# Fitting a minibinder to a rhodanese domain

The target is a rhodanese domain-containing protein from Chloroflexota: MYTNISPTWLSYLIANSKHFILVDIRDDIDRNINYIKSSYHIKASEITKELKQLTSCKKTKIIIYDSCNDHSPIAATILLKTGYHNISILEGGLKQWLSEQYPVETNTK

The starting design is an 82-residue minibinder: GLSETMEEAADRVYEKLDTPDQQPAIAALYEKARELGEPGKTYLRRAGRYVKKKYGDTKRARKFLRLVEQMIEFLKEELAAQ

The site centers on a target helix bearing Thr8, Trp9, Tyr12 and Leu13. Around it lie the target's Ser6, Lys18, Lys61, Asn86, Glu91, Glu100 and Tyr102. The binder meets this surface mainly with its second and fourth helices.

All structures and outcomes here are computed, and none comes from a binding measurement. Each mutant is built on the current lead, the best design so far, and compared with it.

## 1. Ile26Tyr and Arg66His

Do Ile26Tyr and Arg66His together tend to improve or spoil binding? They are predicted to spoil it badly.

In the starting design, Ile26 of helix 2 rests against target Tyr12. Arg66 of helix 4 hydrogen-bonds to the backbone of target Asn4 and forms a salt bridge with target Glu91. The mutant cannot be placed reliably on the target. A bulky tyrosine may crowd Tyr12, but this pair cannot assign blame.

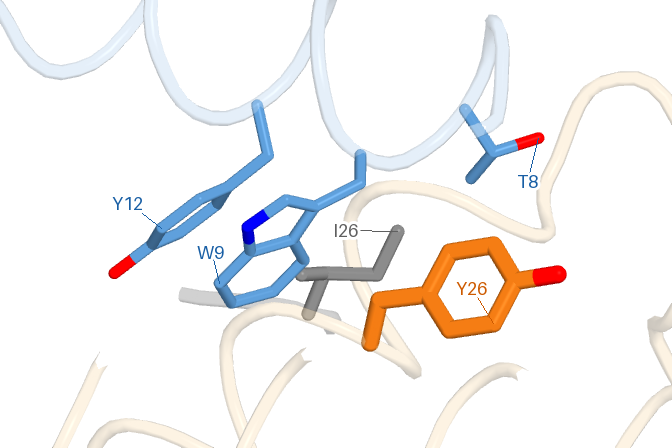
Ile26Tyr is shown with the old side chain in gray, the new one in orange, and target Thr8, Trp9 and Tyr12 in blue. The close-ups each come from a single predicted structure, whose polar contacts are dashed; the discussion ignores those that don't recur across predictions.

## 2. Glu31Trp

What happens to affinity when Glu31Trp is introduced? Predicted affinity falls.

Glu31, in helix 2, hydrogen-bonds to target Tyr12 and pairs with the positive charge of target Lys18. Tryptophan has no carboxylate for either job and finds no lasting contact. The binder's Gln70 gains packing against target Ile5, evidently too little to compensate.

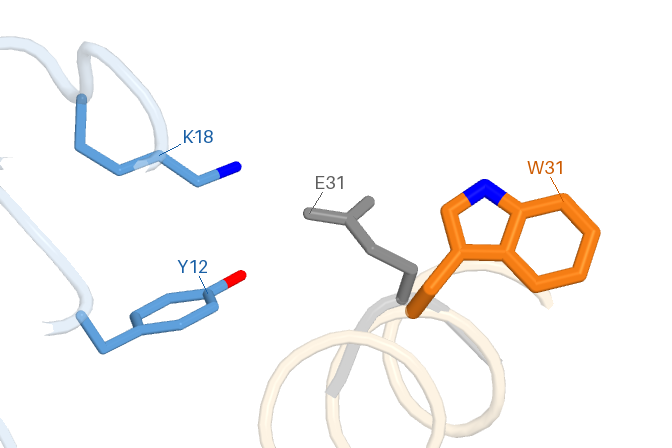
Glu31Trp is shown with target Tyr12 and Lys18.

## 3. Gln23Glu and Lys63Arg

Are Gln23Glu and Lys63Arg tolerated without loss of affinity? No, the prediction is weaker binding.

Gln23, in helix 2, hydrogen-bonds to target Ser11 and lies against target Tyr12, whereas glutamate meets only target Ala15. In helix 4, Arg63 keeps lysine's salt bridge to target Glu100 but drops its hydrogen bond to target Thr8. The binder's Arg66 also loses its backbone bond. These losses may outweigh the relief of the binder's Asp18 no longer sitting near the like-charged Glu100.

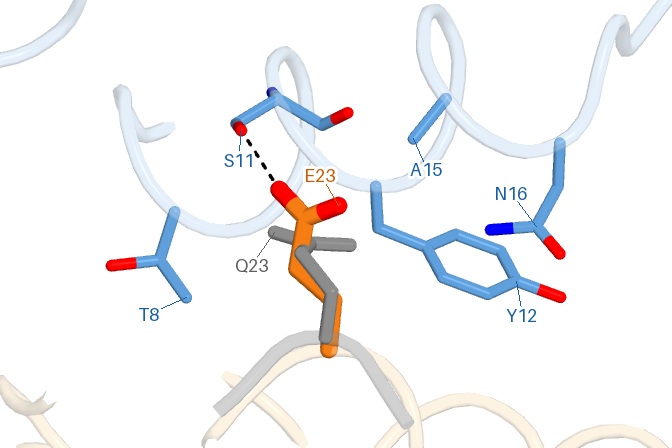
Gln23Glu is shown with target Thr8, Ser11, Tyr12, Ala15 and Asn16.

## 4. Leu67Asp and Glu78Ala

Do Leu67Asp and Glu78Ala hurt or help? They hurt predicted binding severely.

Both lie in helix 4, where Leu67 packs against target Trp9 and Glu78 forms a salt bridge with target Lys18. No dependable bound arrangement emerges for the mutant. Burying a charge against the tryptophan and removing an ion pair could each be costly.

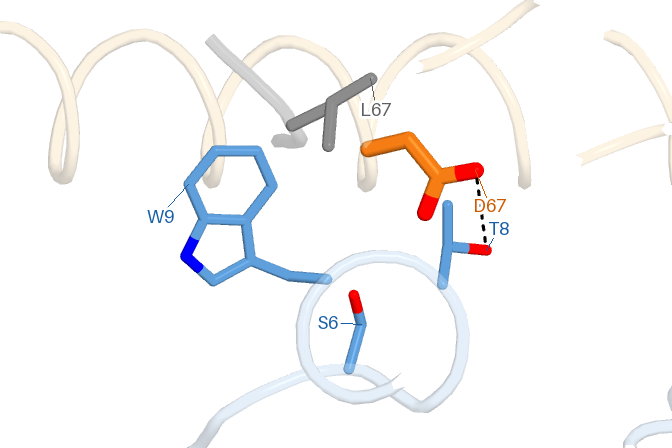
Leu67Asp is shown with target Ser6, Thr8 and Trp9.

## 5. Gln23Thr and Arg66His

If Gln23Thr and Arg66His were the only differences, would binding remain the same? No, it is predicted to strengthen, and this mutant becomes the current lead.

Thr23 gives up glutamine's hydrogen bond and merely grazes target Ser11, Tyr12, Ala15 and Asn16. His66 trades arginine's salt bridge and backbone bond for hydrogen bonding and packing with target Glu91. The binder's Gln70 also settles against target Ile5. These contacts do not clearly explain the gain or credit either substitution. Since histidine is acceptable here, Tyr26 becomes the likelier culprit in the first mutant.

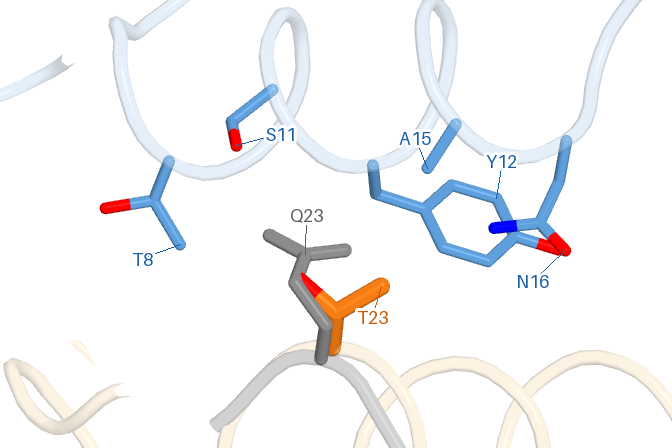
Gln23Thr is shown with target Thr8, Ser11, Tyr12, Ala15 and Asn16.

## 6. Phe74Glu

Is there any binding penalty from Phe74Glu? Yes, a large one is predicted.

Phe74, in helix 4, spans target Trp9, Leu13 and Lys61. Glutamate still touches Trp9 and gains a salt bridge to Lys61, but loses Leu13. The new ion pair appears a poor exchange for broad nonpolar packing.

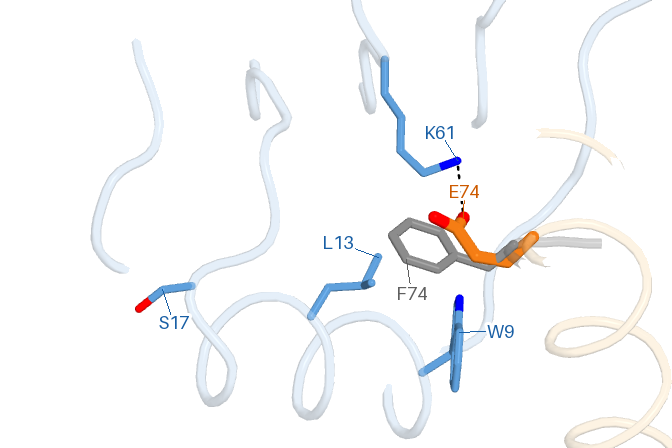
Phe74Glu is shown with target Trp9, Leu13, Ser17 and Lys61.

## 7. Ala27Val

Does Ala27Val tend to improve binding or spoil it? Modelled binding deteriorates sharply.

Ala27, in helix 2, only brushes target Tyr12, which might suggest room to grow. With valine, however, the binder's position becomes uncertain. The branched side chain may be too wide for the gap, and it also favors helices less than alanine does.

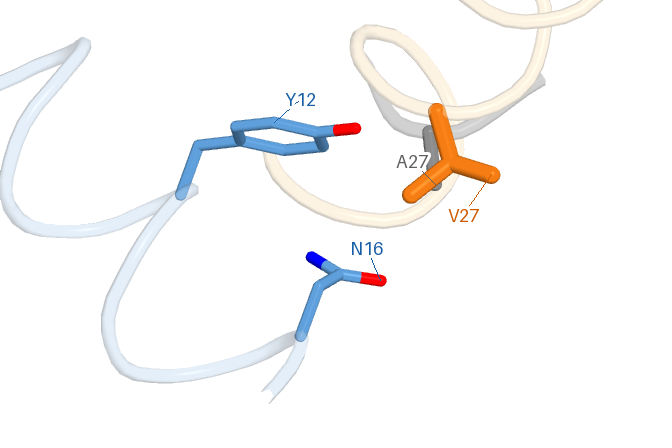
Ala27Val is shown with target Tyr12 and Asn16.

## 8. Thr23Tyr and Tyr30Phe

How does affinity respond to Thr23Tyr with Tyr30Phe? It is predicted to fall steeply.

Along helix 2, Thr23 skims the target helix and Tyr30 packs against target Trp9 and Tyr12. The mutant yields no trustworthy complex. Adding a ring at position 23 is a bigger change than removing a hydroxyl at 30, but either could be responsible.

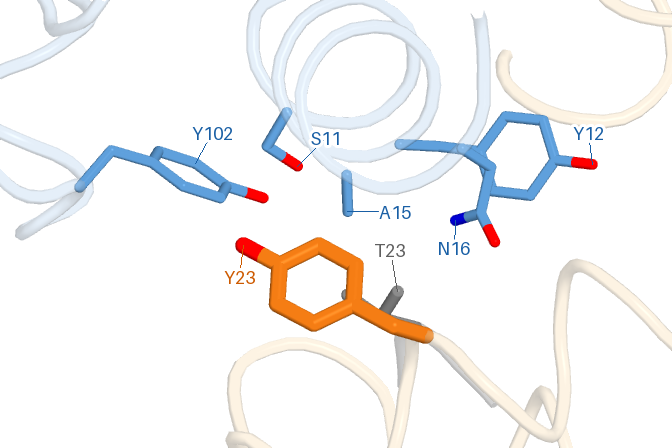
Thr23Tyr is shown with target Ser11, Tyr12, Ala15, Asn16 and Tyr102.

## 9. Leu67Val

Is Leu67Val tolerated without loss of affinity? No, much of the predicted affinity is lost.

In the current lead, Leu67 touches both Thr8 and Trp9 of the target. The shorter valine reaches only Thr8. A new hydrogen bond from the binder's Gln70 to the backbone of target Asn4 does not rescue it, suggesting that reaching the tryptophan matters more.

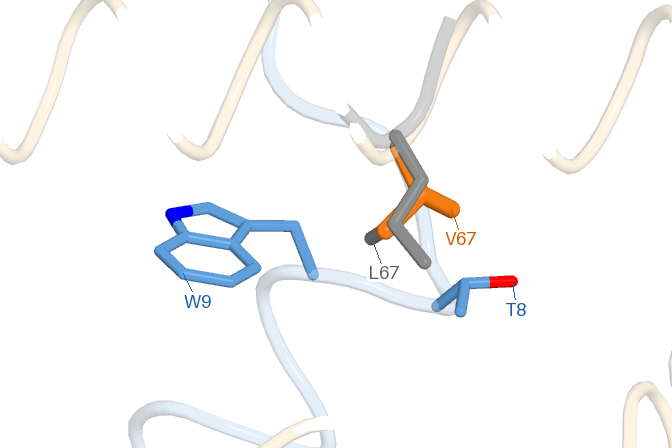
Leu67Val is shown with target Thr8 and Trp9.

## 10. Gln70Glu

Does Gln70Glu hurt or help? It helps predicted binding, and the mutant takes over as the current lead.

This helix 4 glutamine hydrogen-bonds to the side chain and backbone of target Ser6 and packs against target Ile5, Ser6 and Trp9. Glutamate keeps all but the Ile5 contact, while the binder's His66 stops packing against target Glu91. Ser6 sits just before the target helix, and a carboxylate may accept its hydrogen bonds more strongly than an amide does.

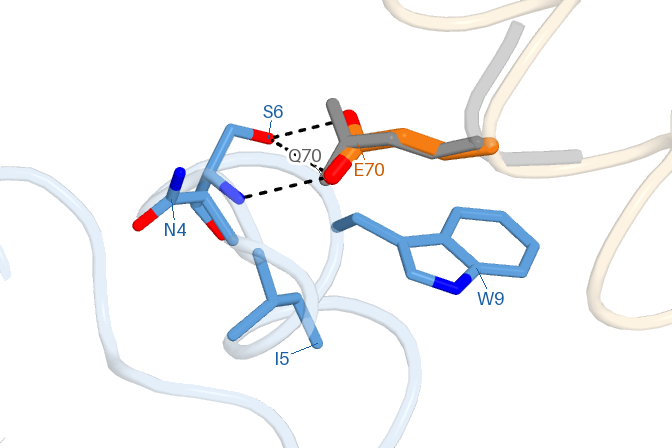
Gln70Glu is shown with target Asn4, Ile5, Ser6 and Trp9.

## 11. Tyr30Leu

With Tyr30Leu as the only difference, would binding stay the same? No, it is expected to weaken greatly.

Leucine still touches target Trp9 and Tyr12, as tyrosine does, but its neighbors suffer. The binder's Ile26 loses Trp9, Ala27 loses Tyr12, and Glu31 loses its hydrogen bond to Tyr12. The ring at position 30 seems to seat this whole stretch of helix 2.

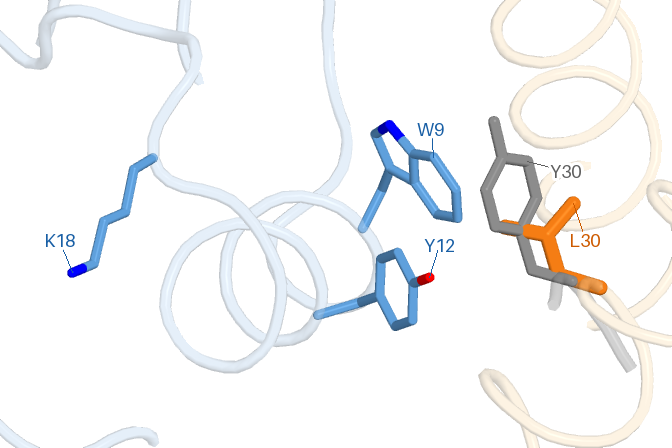
Tyr30Leu is shown with target Trp9, Tyr12 and Lys18.

## 12. Glu77Asp

Does Glu77Asp carry a binding penalty? Essentially none is predicted, and no bonus either, so the current lead stays.

Glu77, late in helix 4, forms a salt bridge with target Lys61 and a hydrogen bond with target Asn86. The shorter aspartate keeps only the hydrogen bond. The salt bridge apparently adds little, perhaps because water competes for both charges.

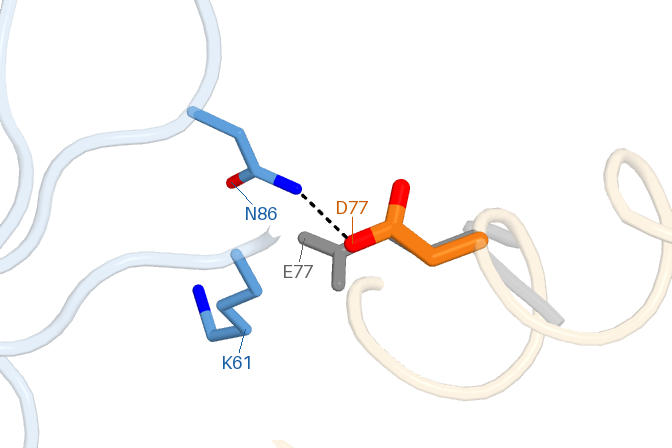
Glu77Asp is shown with target Lys61 and Asn86.

## 13. Phe74Thr

Is Phe74Thr likely to improve or spoil binding? It is predicted to spoil it.

Phe74 now packs against target Trp9, Leu13, Lys18 and Lys61. Threonine touches and hydrogen-bonds to Trp9 but misses the other three. As with glutamate, a new polar interaction does not seem to replace the ring's coverage.

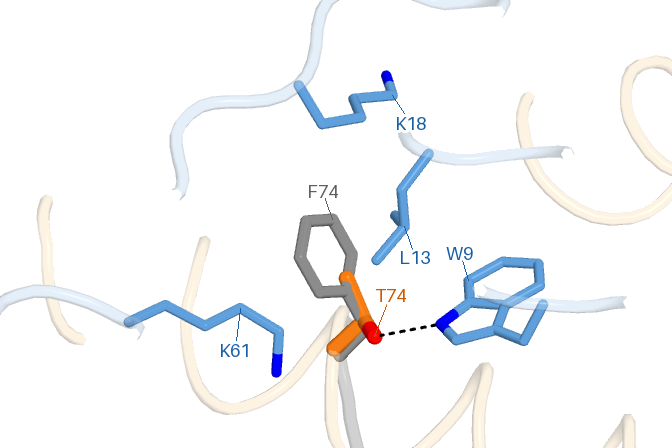
Phe74Thr is shown with target Trp9, Leu13, Lys18 and Lys61.

## 14. Leu67Phe

What becomes of affinity with Leu67Phe? Computed affinity plunges.

Where leucine fits against target Thr8 and Trp9, phenylalanine leaves the binder without a well-defined placement. With both a smaller and a larger nonpolar side chain faring poorly, this position appears to select for shape.

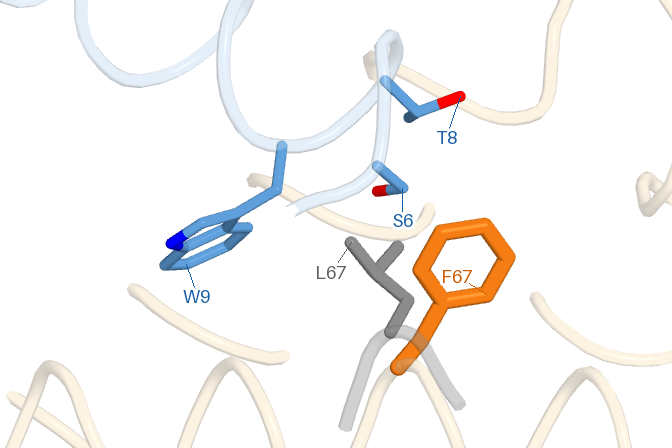
Leu67Phe is shown with target Ser6, Thr8 and Trp9.

## 15. Glu31Trp and Phe74His

Can the binder take Glu31Trp and Phe74His without losing affinity? No, the predicted loss is large.

Trp31 again forfeits glutamate's bonds to target Tyr12 and Lys18. His74, smaller and more polar than phenylalanine, retains only target Trp9. The binder's Tyr30 also slips off Tyr12, although its Arg34 no longer lies near the like-charged Lys18. Glu31Trp is unfavorable alone, so histidine's share is uncertain.

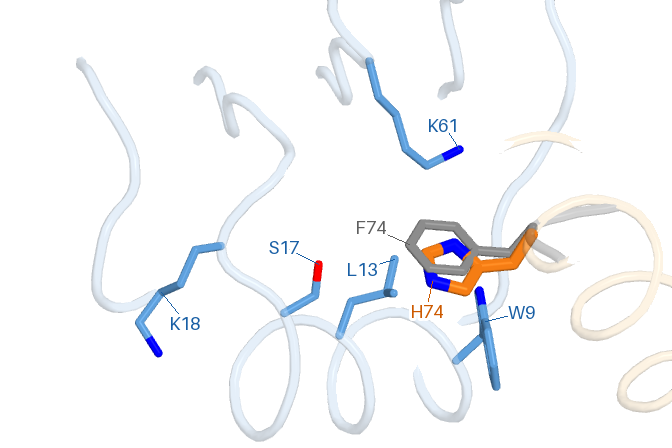
Phe74His is shown with target Trp9, Leu13, Ser17, Lys18 and Lys61.

## 16. Lys53Arg

Does Lys53Arg hurt or help? Neither, by prediction, and it is not carried forward.

Position 53 lies in helix 3, where neither side chain makes lasting contact with the target. Keeping the same charge away from the interface would be expected to matter little.

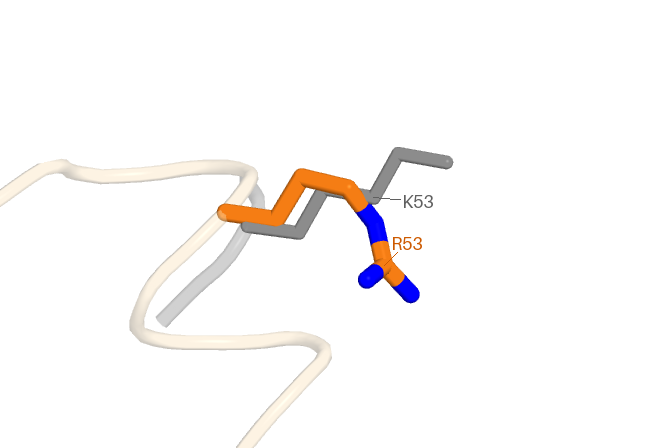
Lys53Arg is shown with no target residue close enough to draw.

## 17. Ala27Pro and Leu67Ile

Would binding be unchanged if only Ala27Pro and Leu67Ile were introduced? No, a major decrease is predicted.

Pro27 keeps alanine's contact with target Tyr12, but proline lacks a backbone NH and may distort helix 2. Ile67, like valine, holds target Thr8 and loses Trp9, which suggests that branching next to the backbone suits this position poorly. The two effects cannot be separated.

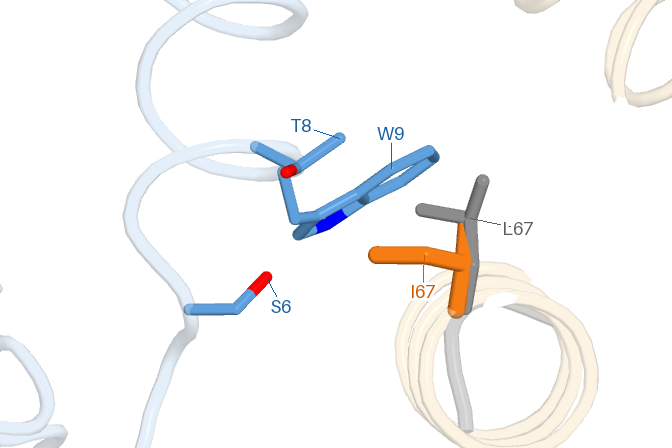
Leu67Ile is shown with target Ser6, Thr8 and Trp9.

## 18. Gln22Asn

Is there a penalty for Gln22Asn? No, there is a predicted bonus, making this mutant the current lead.

Both amides hydrogen-bond to target Tyr102 from the start of helix 2. With asparagine, the binder's loop residue Pro20 also packs against target Gln101 and Tyr102, and its Thr23 against target Tyr12. The shorter side chain may draw this end of the binder closer.

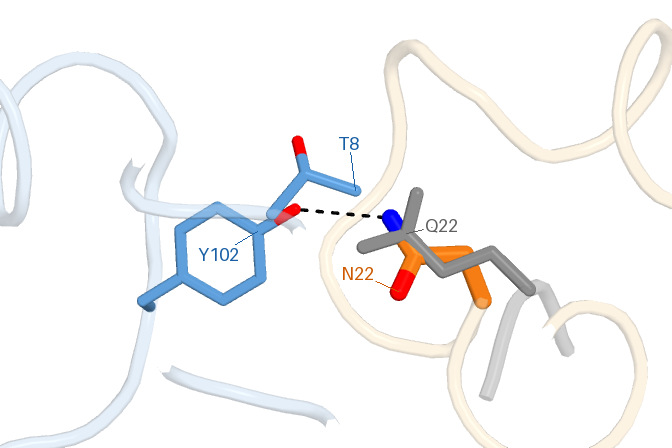
Gln22Asn is shown with target Thr8 and Tyr102.

## 19. Glu15Asp and Phe74Gln

Do Glu15Asp and Phe74Gln tend to improve or spoil binding? They are predicted to weaken it drastically.

Binder position 15, in helix 1, has no stable target contact with either acid. Gln74 keeps target Trp9 but abandons Leu13, Lys18 and Lys61. Earlier results at 74 make this the likelier cause, though it is not tested alone.

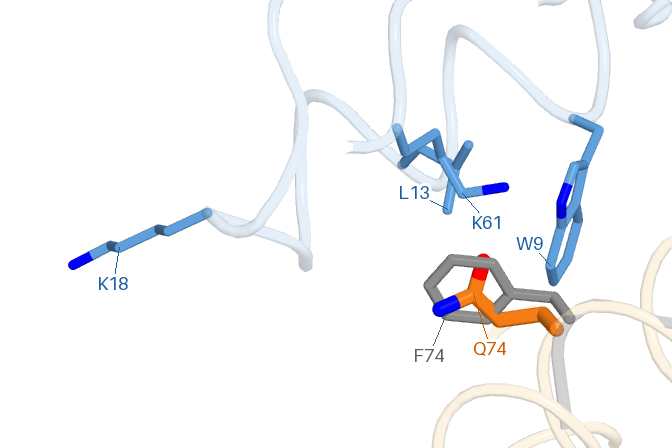
Phe74Gln is shown with target Trp9, Leu13, Lys18 and Lys61.

## The final design

The best design overall is mutant 18: GLSETMEEAADRVYEKLDTPDNTPAIAALYEKARELGEPGKTYLRRAGRYVKKKYGDTKRARKFLHLVEEMIEFLKEELAAQ

It carries Gln22Asn, Gln23Thr, Arg66His and Gln70Glu. It is predicted to bind far better than the starting design, and its interface is modelled with confidence.

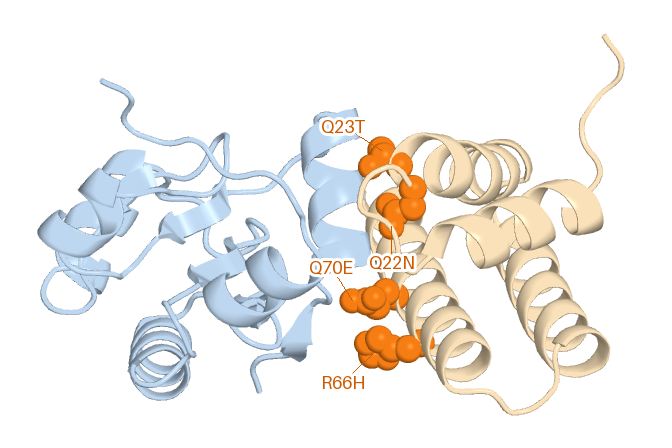
The final complex shows the target in pale blue, the binder in pale orange, and side chains that differ from the start as orange spheres.

## What does this target want from a binder?

The predictions favor close nonpolar packing around target Trp9 and Tyr12. On the binder, that means leucine at 67, phenylalanine at 74, tyrosine at 30 and a small alanine at 27. Ile26 and Met71 complete the patch, though neither is varied alone.

Around this core, they favor glutamate at 70 for target Ser6, glutamate at 31 for target Tyr12 and Lys18, and asparagine at 22 for target Tyr102. Thr23 and His66 are supported only as a pair, and His66 has no steady contact in the final complex. The binder's Lys63 and Glu78 retain salt bridges of untested individual value, while positions 53 and 77 tolerate conservative swaps.

The predictions argue against polar replacements at 74, changes of size or branching at 67, valine at 27, leucine at 30 and tryptophan at 31. In these models, a new hydrogen bond or salt bridge does not make up for lost packing in the core.